# A Nanobody on an A/B Barrel Protein: Reading an Interface Mutation by Mutation

The target is a stress-response A/B barrel domain-containing protein from Rhodocyclales, and the binder is a nanobody of 113 residues. The structures here are computed, and each outcome reflects a prediction model's view of the interface, not a laboratory measurement. Whether any of these designs really binds is unknown.

Target sequence: MAARQDEGAAGDAVRARPGGQGARICGGRVIHHLVLFRLRPGVAREDARLARVLAQMDELPGRIGLIRGWEHGWNLVADAQAWDYGLHAQFGDRAALEAYFDHPAHLPVLAQWEEIAELAFCDFEE

Starting nanobody: QVQLQESGGGLVQPGGSLRLSCAASGTTFIPLILGWYRQAPGKERELVASISKGGNTYYAESVEGRFTISRDNVKNTLYLQMNSLKPEDTAMYYCRDILRQSWGQGTQVTVSS

Residues are numbered sequentially along each chain as shown, not by an antibody scheme.

In its modelled pose, the starting nanobody uses all three of its loops. In CDR1, Leu32 rests against Glu98 and Phe101 of the target, and Ile33 against Phe101 and Leu107. CDR2 gathers around the target's Asp102: Ser52 hydrogen-bonds to it, Lys53 and Gly54 reach it through their backbones, and the Asn56 side chain bonds to its backbone. Lys53 also forms a salt bridge with Glu98. At the end of CDR2, Tyr58 lies on Pro108 and Ala111. In CDR3, Arg96 pairs with Glu114, Leu99 sits between Phe101 and Phe121, and the Gln101 side chain hydrogen-bonds to the backbone of Leu119. Two framework residues help: Tyr37 hydrogen-bonds to Glu114, and Leu47 touches Ala111.

Each variant below is compared with the reference, meaning the best design so far. The starting nanobody is the first reference.

## 1. Tyr58 to Val

This variant carries one mutation at the end of CDR2, Tyr58 to Val. Predicted affinity is much lower, and the starting design remains the reference.

In the reference, the Tyr58 ring covers Pro108 and Ala111 on the target. The model does not place Val58 with confidence, so its new contacts cannot be read. Valine is nonpolar too, but it is much smaller and has no ring, which probably leaves this greasy patch poorly covered.

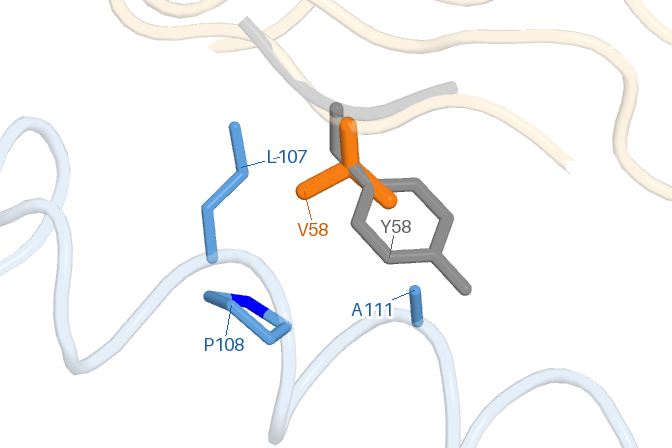
Tyr58 to Val, with the old side chain in gray, the new one in orange, and the target's Leu107, Pro108 and Ala111 in blue. Each close-up shows one of several predicted models, with close polar atoms joined by dashes; the text follows the consensus of the predictions, so the two can differ.

## 2. Ser52 to Ala

The mutation is Ser52 to Ala, in the middle of CDR2. Predicted binding is improved, and Ala52 is carried forward in the new reference.

Ser52 both hydrogen-bonds to and packs against the target's Asp102. Ala52 keeps only the packing. Nearby, Asn56 gains a backbone hydrogen bond to Asp102 and packs against it, while Lys53 loses its own backbone bond there. The gains at Asn56 may offset the lost bonds, though the contacts alone do not fully account for the improvement.

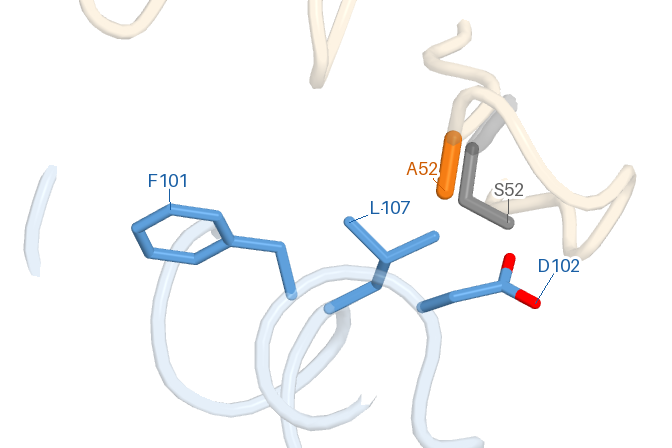
Ser52 to Ala, with the target's Phe101, Asp102 and Leu107.

## 3. Gly54 to Phe and Tyr58 to Arg

Two CDR2 mutations come together: Gly54 to Phe and Tyr58 to Arg. Predicted affinity falls sharply, so the reference keeps Gly54 and Tyr58.

Gly54 makes only slight contact with Asp102, whereas Tyr58 now lies across Leu107, Pro108 and Ala111. Neither replacement is placed with confidence. Arg58 would put a positive charge against a largely nonpolar surface, a likely handicap, but the pair does not show how much Phe54 contributes.

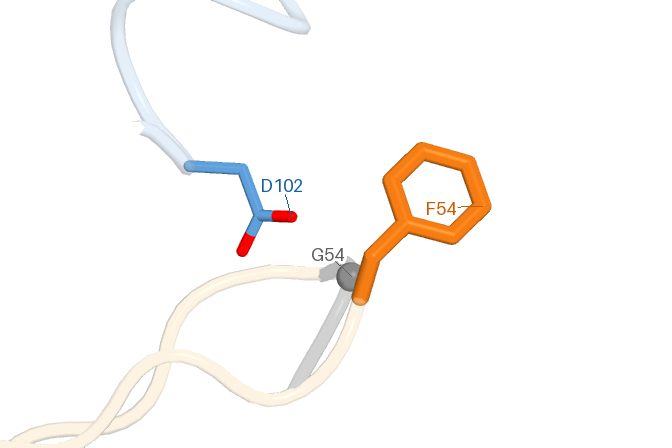
Gly54 to Phe, laid onto the earlier design's pose, with the target's Asp102.

## 4. Asn56 to His and Leu99 to Phe

This variant joins Asn56 to His, in CDR2, with Leu99 to Phe, in CDR3. The model predicts much weaker binding, and the reference is unchanged.

Asn56 is bonded to Asp102 twice, once through its own backbone and once from its side chain to the target's backbone, and it also touches Pro104. Leu99 packs on Phe101 and Phe121. With neither new side chain confidently placed, the loss cannot be divided between them. Both replacements are larger than the originals, so crowding is one possible cause.

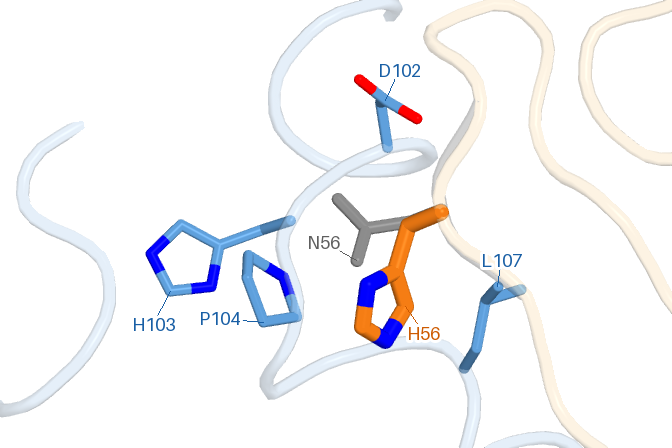
Asn56 to His, laid onto the earlier design's pose, with the target's Asp102, His103, Pro104 and Leu107.

## 5. Phe29 to Glu and Gly54 to Leu

Here Phe29 to Glu, in CDR1, is paired with Gly54 to Leu, in CDR2. Predicted affinity is higher, and both mutations enter the reference.

Phe29 has little contact with the target's Arg94, but Glu29 forms a salt bridge with it. Leu54 packs on Asp102 and bonds to it through its backbone, where Gly54 made only slight contact. Opposite charges at position 29 offer a plausible reason for the gain, although the two mutations are not separated here.

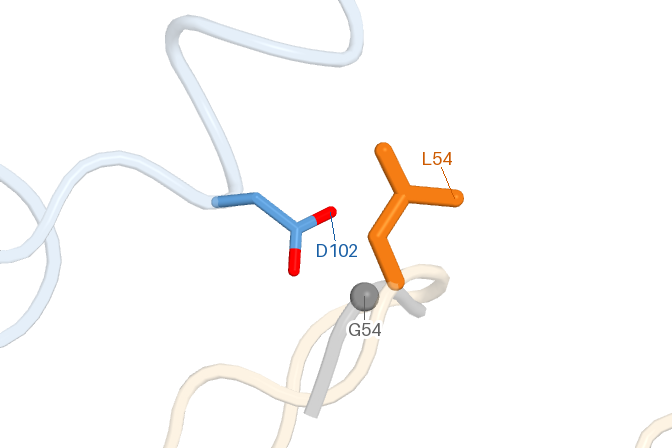
Gly54 to Leu, with the target's Asp102.

## 6. Ala52 to Asn and Leu99 to Ser

The mutations are Ala52 to Asn, in CDR2, and Leu99 to Ser, in CDR3. Predicted binding is greatly reduced, and the reference stands.

In the reference, Ala52 packs on Asp102, and Leu99 fills the space by Phe101 and Phe121. Neither new residue has a confident position. Serine is small and polar, so it is probably a poor partner for two phenylalanines; the share due to Asn52 remains open.

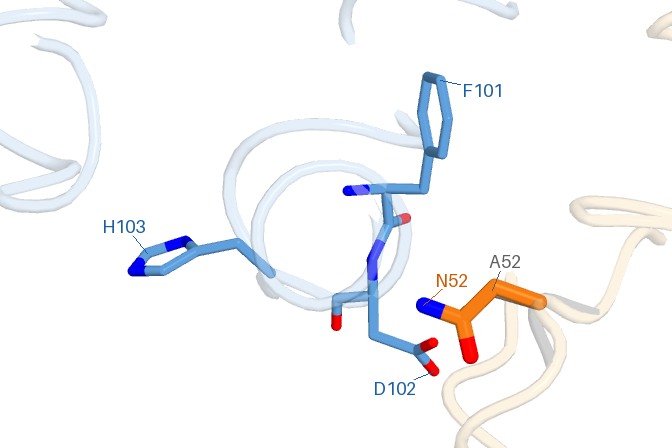
Ala52 to Asn, laid onto the earlier design's pose, with the target's Phe101, Asp102 and His103.

## 7. Tyr58 to Gln and Leu99 to Phe

Tyr58 to Gln, in CDR2, is combined with Leu99 to Phe, in CDR3. Predicted affinity is again much lower, and neither mutation is kept.

This time the side chains can be followed. Gln58 retains Pro108 but gives up Leu107 and Ala111. Phe99 retains Phe101 but loses Phe121. Asn56 picks up a contact with Leu107, which does not make up the difference. Glutamine's polar side chain probably suits the nonpolar patch less well than tyrosine's ring.

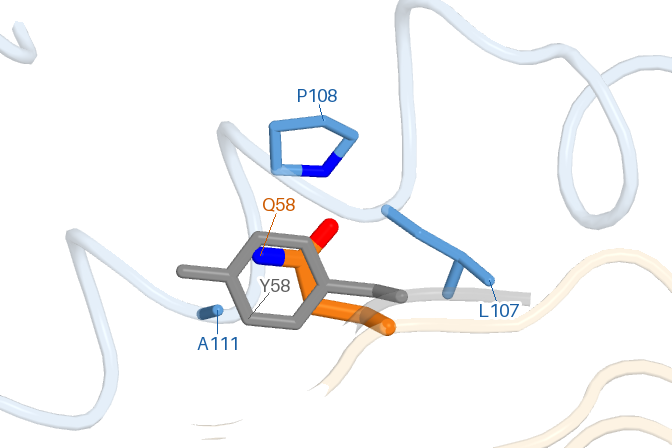
Tyr58 to Gln, with the target's Leu107, Pro108 and Ala111.

## 8. Ile33 to Val and Ala52 to Gln

One mutation falls in CDR1, Ile33 to Val, and the other in CDR2, Ala52 to Gln. The predicted affinity drops by a large margin, leaving the reference as it was.

Ile33 packs on the target's Phe101 and Leu107, and Ala52 on Asp102. Neither replacement is placed with confidence. Ile to Val is a modest trim, while Ala to Gln adds a long polar chain, so the greater disturbance may come from position 52. The pair cannot settle this.

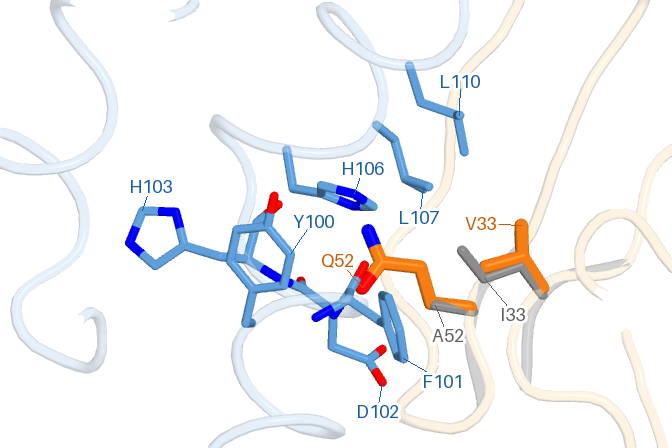
Ile33 to Val and Ala52 to Gln, laid onto the earlier design's pose, with the target's Tyr100, Phe101, Asp102, His103, His106, Leu107 and Leu110.

## 9. Lys53 to Ser and Leu99 to Ile

This variant changes Lys53 to Ser, in CDR2, and Leu99 to Ile, in CDR3. Predicted binding is reduced, though less severely than in the previous variant, and the reference holds.

Lys53 forms a salt bridge with the target's Glu98. Ser53 has no charge to offer and makes only slight contact with Asp102. Ile99, by contrast, keeps both Phe101 and Phe121. The lost charge pairing is therefore the likelier cause, without being isolated.

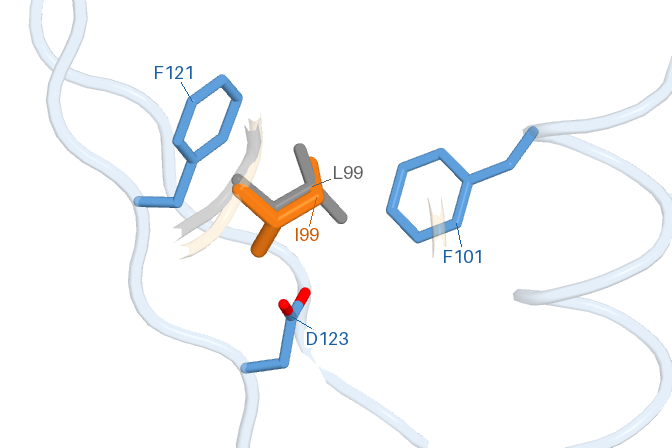
Leu99 to Ile, with the target's Phe101, Phe121 and Asp123.

## 10. Glu29 to Asn

A single CDR1 mutation, Glu29 to Asn, is tested. Predicted affinity is lower, and Glu29 stays in the reference.

Glu29 is paired with Arg94 on the target. Asn29 makes no steady contact with the target at all. Asparagine is polar but uncharged, so it cannot replace the salt bridge, which probably explains the loss.

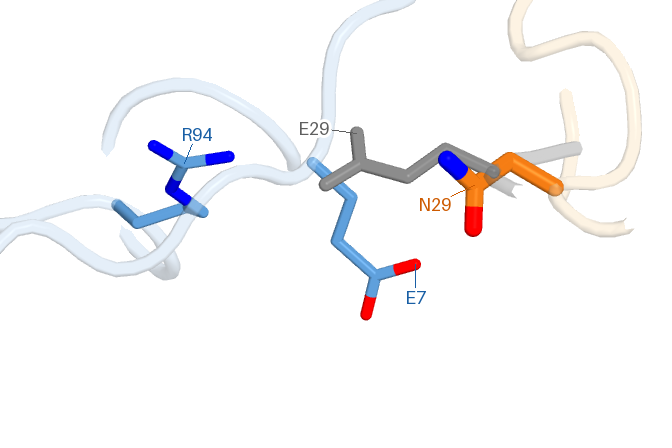
Glu29 to Asn, with the target's Glu7 and Arg94.

## 11. Gly55 to Arg and Gln101 to Phe

Gly55 to Arg, in CDR2, accompanies Gln101 to Phe, in CDR3. Predicted binding is much reduced, and the reference does not change.

Gly55 gives a backbone hydrogen bond to Asp102, which Arg55 loses. Gln101 bonds to the backbone of Leu119; Phe101 of the binder instead packs on the target's Ala120 and Phe121. Asn56 exchanges its packing on Asp102 for Leu107, and Tyr58 loses Leu107. Arginine's bulk may disturb CDR2, but the two effects cannot be told apart.

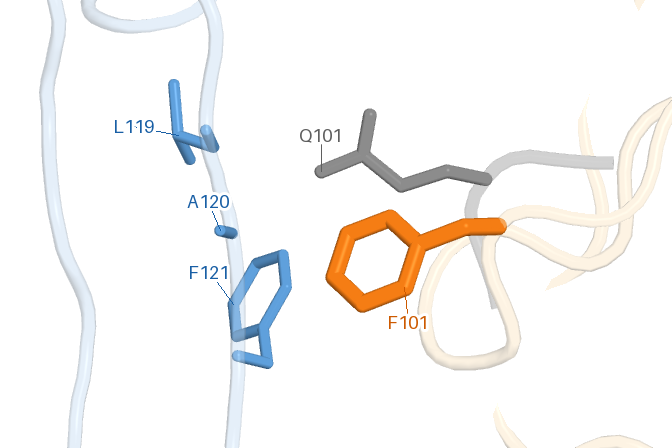
Gln101 to Phe, with the target's Leu119, Ala120 and Phe121.

## 12. Gln101 to Arg

The only mutation is Gln101 to Arg, in CDR3. Predicted affinity is far lower, and Gln101 is retained.

Gln101 hydrogen-bonds to the backbone of the target's Leu119. Arg101 forms a salt bridge with Glu118 instead. On paper that looks like a fair exchange, yet the model does not treat it as one. Arginine's larger size and charge may fit this spot poorly, but the listed contacts do not explain so large a drop.

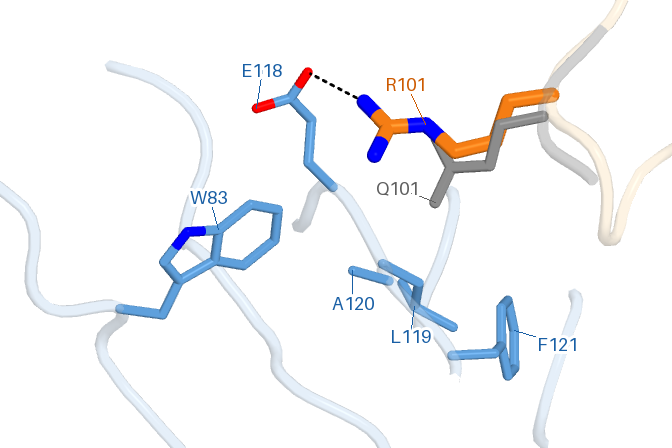
Gln101 to Arg, with the target's Trp83, Glu118, Leu119, Ala120 and Phe121.

## 13. Leu32 to Arg and Leu54 to Ile

Leu32 to Arg, in CDR1, is joined by Leu54 to Ile, in CDR2. The predicted affinity is much lower, so both leucines remain in the reference.

Leu32 packs on Glu98 and Phe101; Leu54 packs on Asp102 and bonds to it through its backbone. Neither new side chain is confidently placed. Arg32 could in principle meet the acidic Glu98, but no such contact can be read. Since Leu to Ile barely changes size or polarity, Arg32 is the more likely source of trouble.

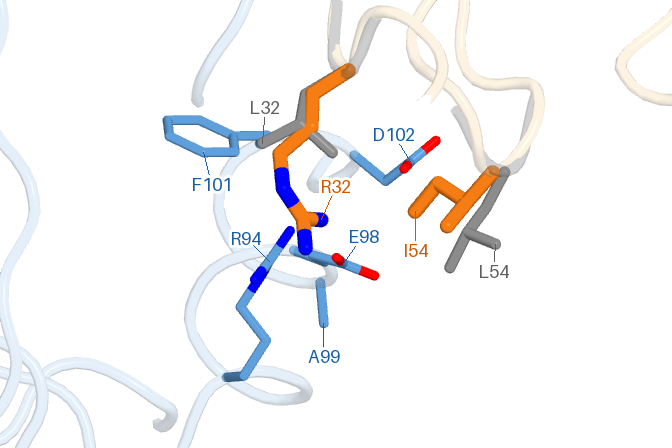
Leu32 to Arg and Leu54 to Ile, laid onto the earlier design's pose, with the target's Arg94, Glu98, Ala99, Phe101 and Asp102.

## 14. Tyr58 to Glu

Position 58 is mutated alone, Tyr58 to Glu. Predicted binding is greatly reduced, and the reference keeps its tyrosine.

Glu58 still touches Leu107 and Pro108 but no longer reaches Ala111. Ile33 gains Leu110, while Asn56 loses its packing on Asp102. A negative charge set against nonpolar residues is probably costly, even where some contact survives.

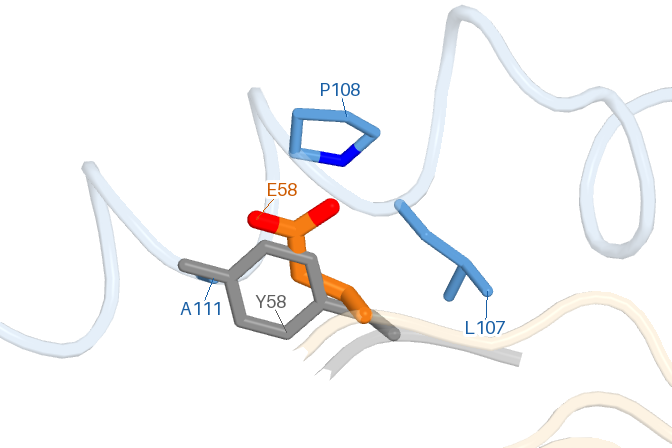
Tyr58 to Glu, with the target's Leu107, Pro108 and Ala111.

## 15. Ser50 to Leu and Leu99 to Ile

This variant combines Ser50 to Leu, at the start of CDR2, with Leu99 to Ile, in CDR3. Predicted affinity is higher, and Leu50 and Ile99 both join the reference.

Ser50 only grazes Leu107, whereas Leu50 packs on Ala111. Ile99 preserves the contacts with Phe101 and Phe121. Around them, Ile33 and Ile98 both gain Leu110, and Gln101 gains a hydrogen bond to Glu114. Added nonpolar surface at position 50 is a likely contributor, though the pair is not separated.

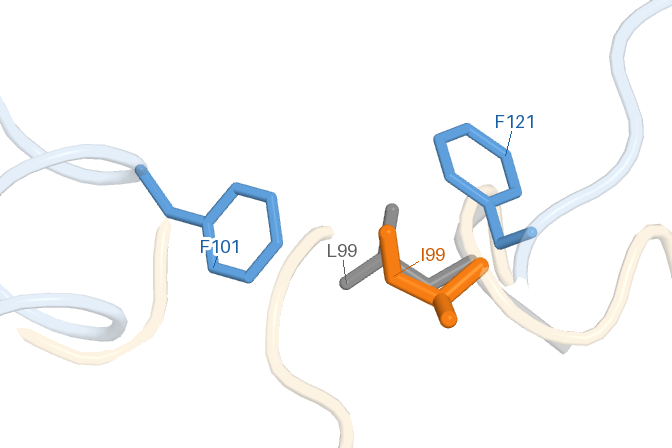
Leu99 to Ile, with the target's Phe101 and Phe121.

## 16. Glu29 to Ser and Leu54 to Gly

The mutations are Glu29 to Ser, in CDR1, and Leu54 to Gly, in CDR2. Predicted binding is essentially unchanged, and the reference is kept.

Ser29 has no steady contact with the target, so the salt bridge with Arg94 is gone. Gly54 only skims Asp102, without Leu54's packing or backbone bond. The contacts do not explain why these losses cost so little. They suggest that neither side chain is indispensable in this reference.

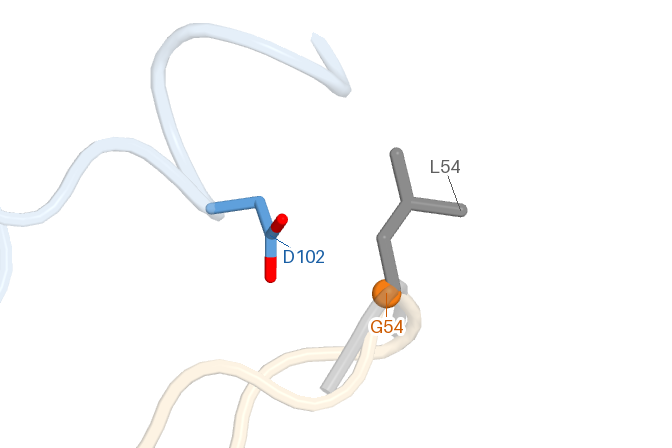
Leu54 to Gly, with the target's Asp102.

## 17. Leu32 to Met and Ile33 to Phe

Two neighbors in CDR1 change: Leu32 to Met and Ile33 to Phe. Predicted affinity is much lower, and the reference is not replaced.

Met32 keeps Phe101 but loses Glu98. Phe33 keeps Phe101, Leu107 and Leu110 and adds His106. Elsewhere, Lys53 loses its packing on Glu98, Ile98 its contact with Leu110, and Ile99 its contact with Phe101. The larger Phe33 may gain its contact at its neighbors' expense.

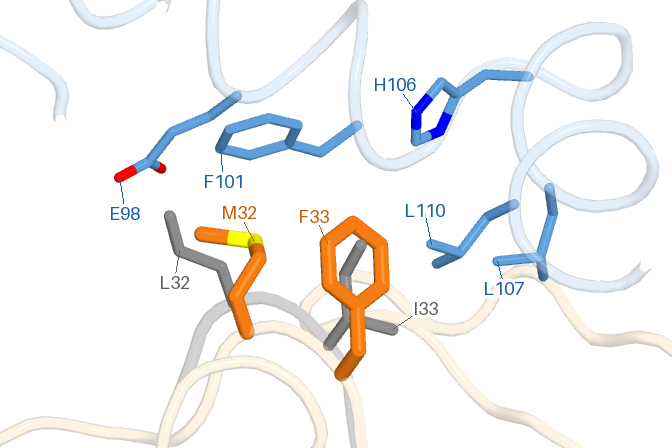
Leu32 to Met and Ile33 to Phe, with the target's Glu98, Phe101, His106, Leu107 and Leu110.

## 18. Asn56 to Val

In CDR2, Asn56 to Val is tested by itself. Predicted binding is reduced, and Asn56 stays.

Asn56 makes two hydrogen bonds with Asp102, one from its backbone and one from its side chain to the target's backbone. Val56 has neither. It still packs on Asp102 and Leu107 and adds Pro104. Valine's side chain cannot hydrogen-bond, and the extra packing apparently does not compensate.

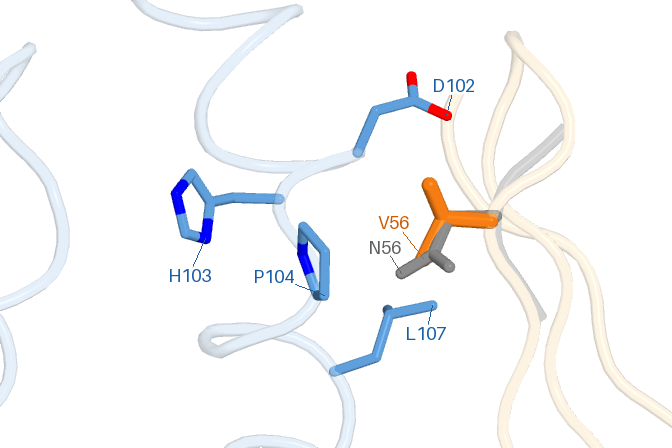
Asn56 to Val, with the target's Asp102, His103, Pro104 and Leu107.

## 19. Glu29 to Asp and Leu32 to Asn

Both mutations lie in CDR1: Glu29 to Asp and Leu32 to Asn. Predicted affinity is about the same, and the reference remains in place.

Asp29 keeps the negative charge but, perhaps because it is shorter, has no steady contact with Arg94. Asn32 holds on to Phe101 and loses Glu98. Why these losses leave the prediction level is not evident from the contacts.

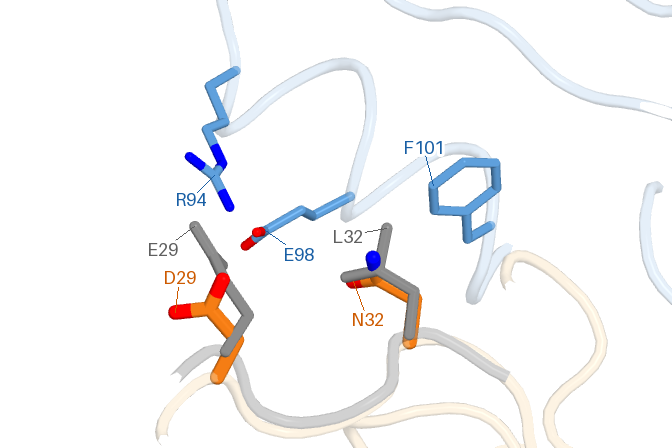
Glu29 to Asp and Leu32 to Asn, with the target's Arg94, Glu98 and Phe101.

## The final design

The best design overall is the variant with Leu50 and Ile99. It differs from the starting nanobody by Phe29 to Glu, Ser50 to Leu, Ser52 to Ala, Gly54 to Leu and Leu99 to Ile. Its predicted affinity is far higher than the starting design's, and its modelled interface is confident.

Final nanobody: QVQLQESGGGLVQPGGSLRLSCAASGTTEIPLILGWYRQAPGKERELVALIAKLGNTYYAESVEGRFTISRDNVKNTLYLQMNSLKPEDTAMYYCRDIIRQSWGQGTQVTVSS

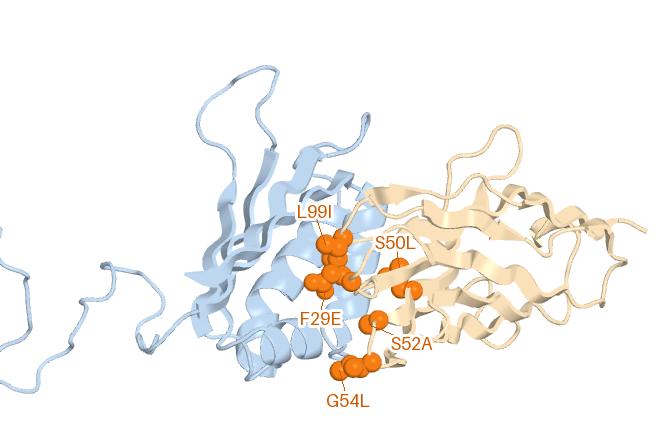
The whole final complex, with the target in pale blue, the binder in pale orange, and the side chains that differ from the start as orange spheres.

## What this target wants from a binder

The predictions favor a nonpolar center with polar and charged contacts around it. Tyr58 is the clearest requirement: Val and Glu each fail badly alone, and Arg and Gln fail in pairs. A large aromatic side chain suits Leu107, Pro108 and Ala111; small, polar or charged ones do not.

Facing Phe101 and Phe121, position 99 favors a branched nonpolar residue. Ile appears in the best design, while variants with Phe or Ser do poorly, always alongside another mutation. Ile33 also seems best left alone, though its changes were never tested singly. Leu50 is promising on the same terms.

Around Asp102, the predictions favor a small residue at 52, with Ala ahead of Ser, and Asn at 56 for its hydrogen bonds. Gly55 is best kept, on the evidence of one paired variant. Lys53, opposite Glu98, probably matters for its positive charge. Gln101 is worth keeping, since Arg is strongly disfavored even with a new salt bridge.

Positions 29, 32 and 54 are more forgiving. Glu29 can pair with Arg94, and its loss to Asn lowers predicted affinity in an earlier reference, yet paired changes to Ser or Asp later make no clear difference. Leu32 tolerates Asn in one pair, while Arg and Met appear in poor ones. Leu54 can give way to Gly in one pair, so its benefit is uncertain.

Above all, the predictions advise against placing charge or polarity on the Leu107–Ala111 patch, and against trading an established hydrogen bond for a new contact merely because the new one looks strong.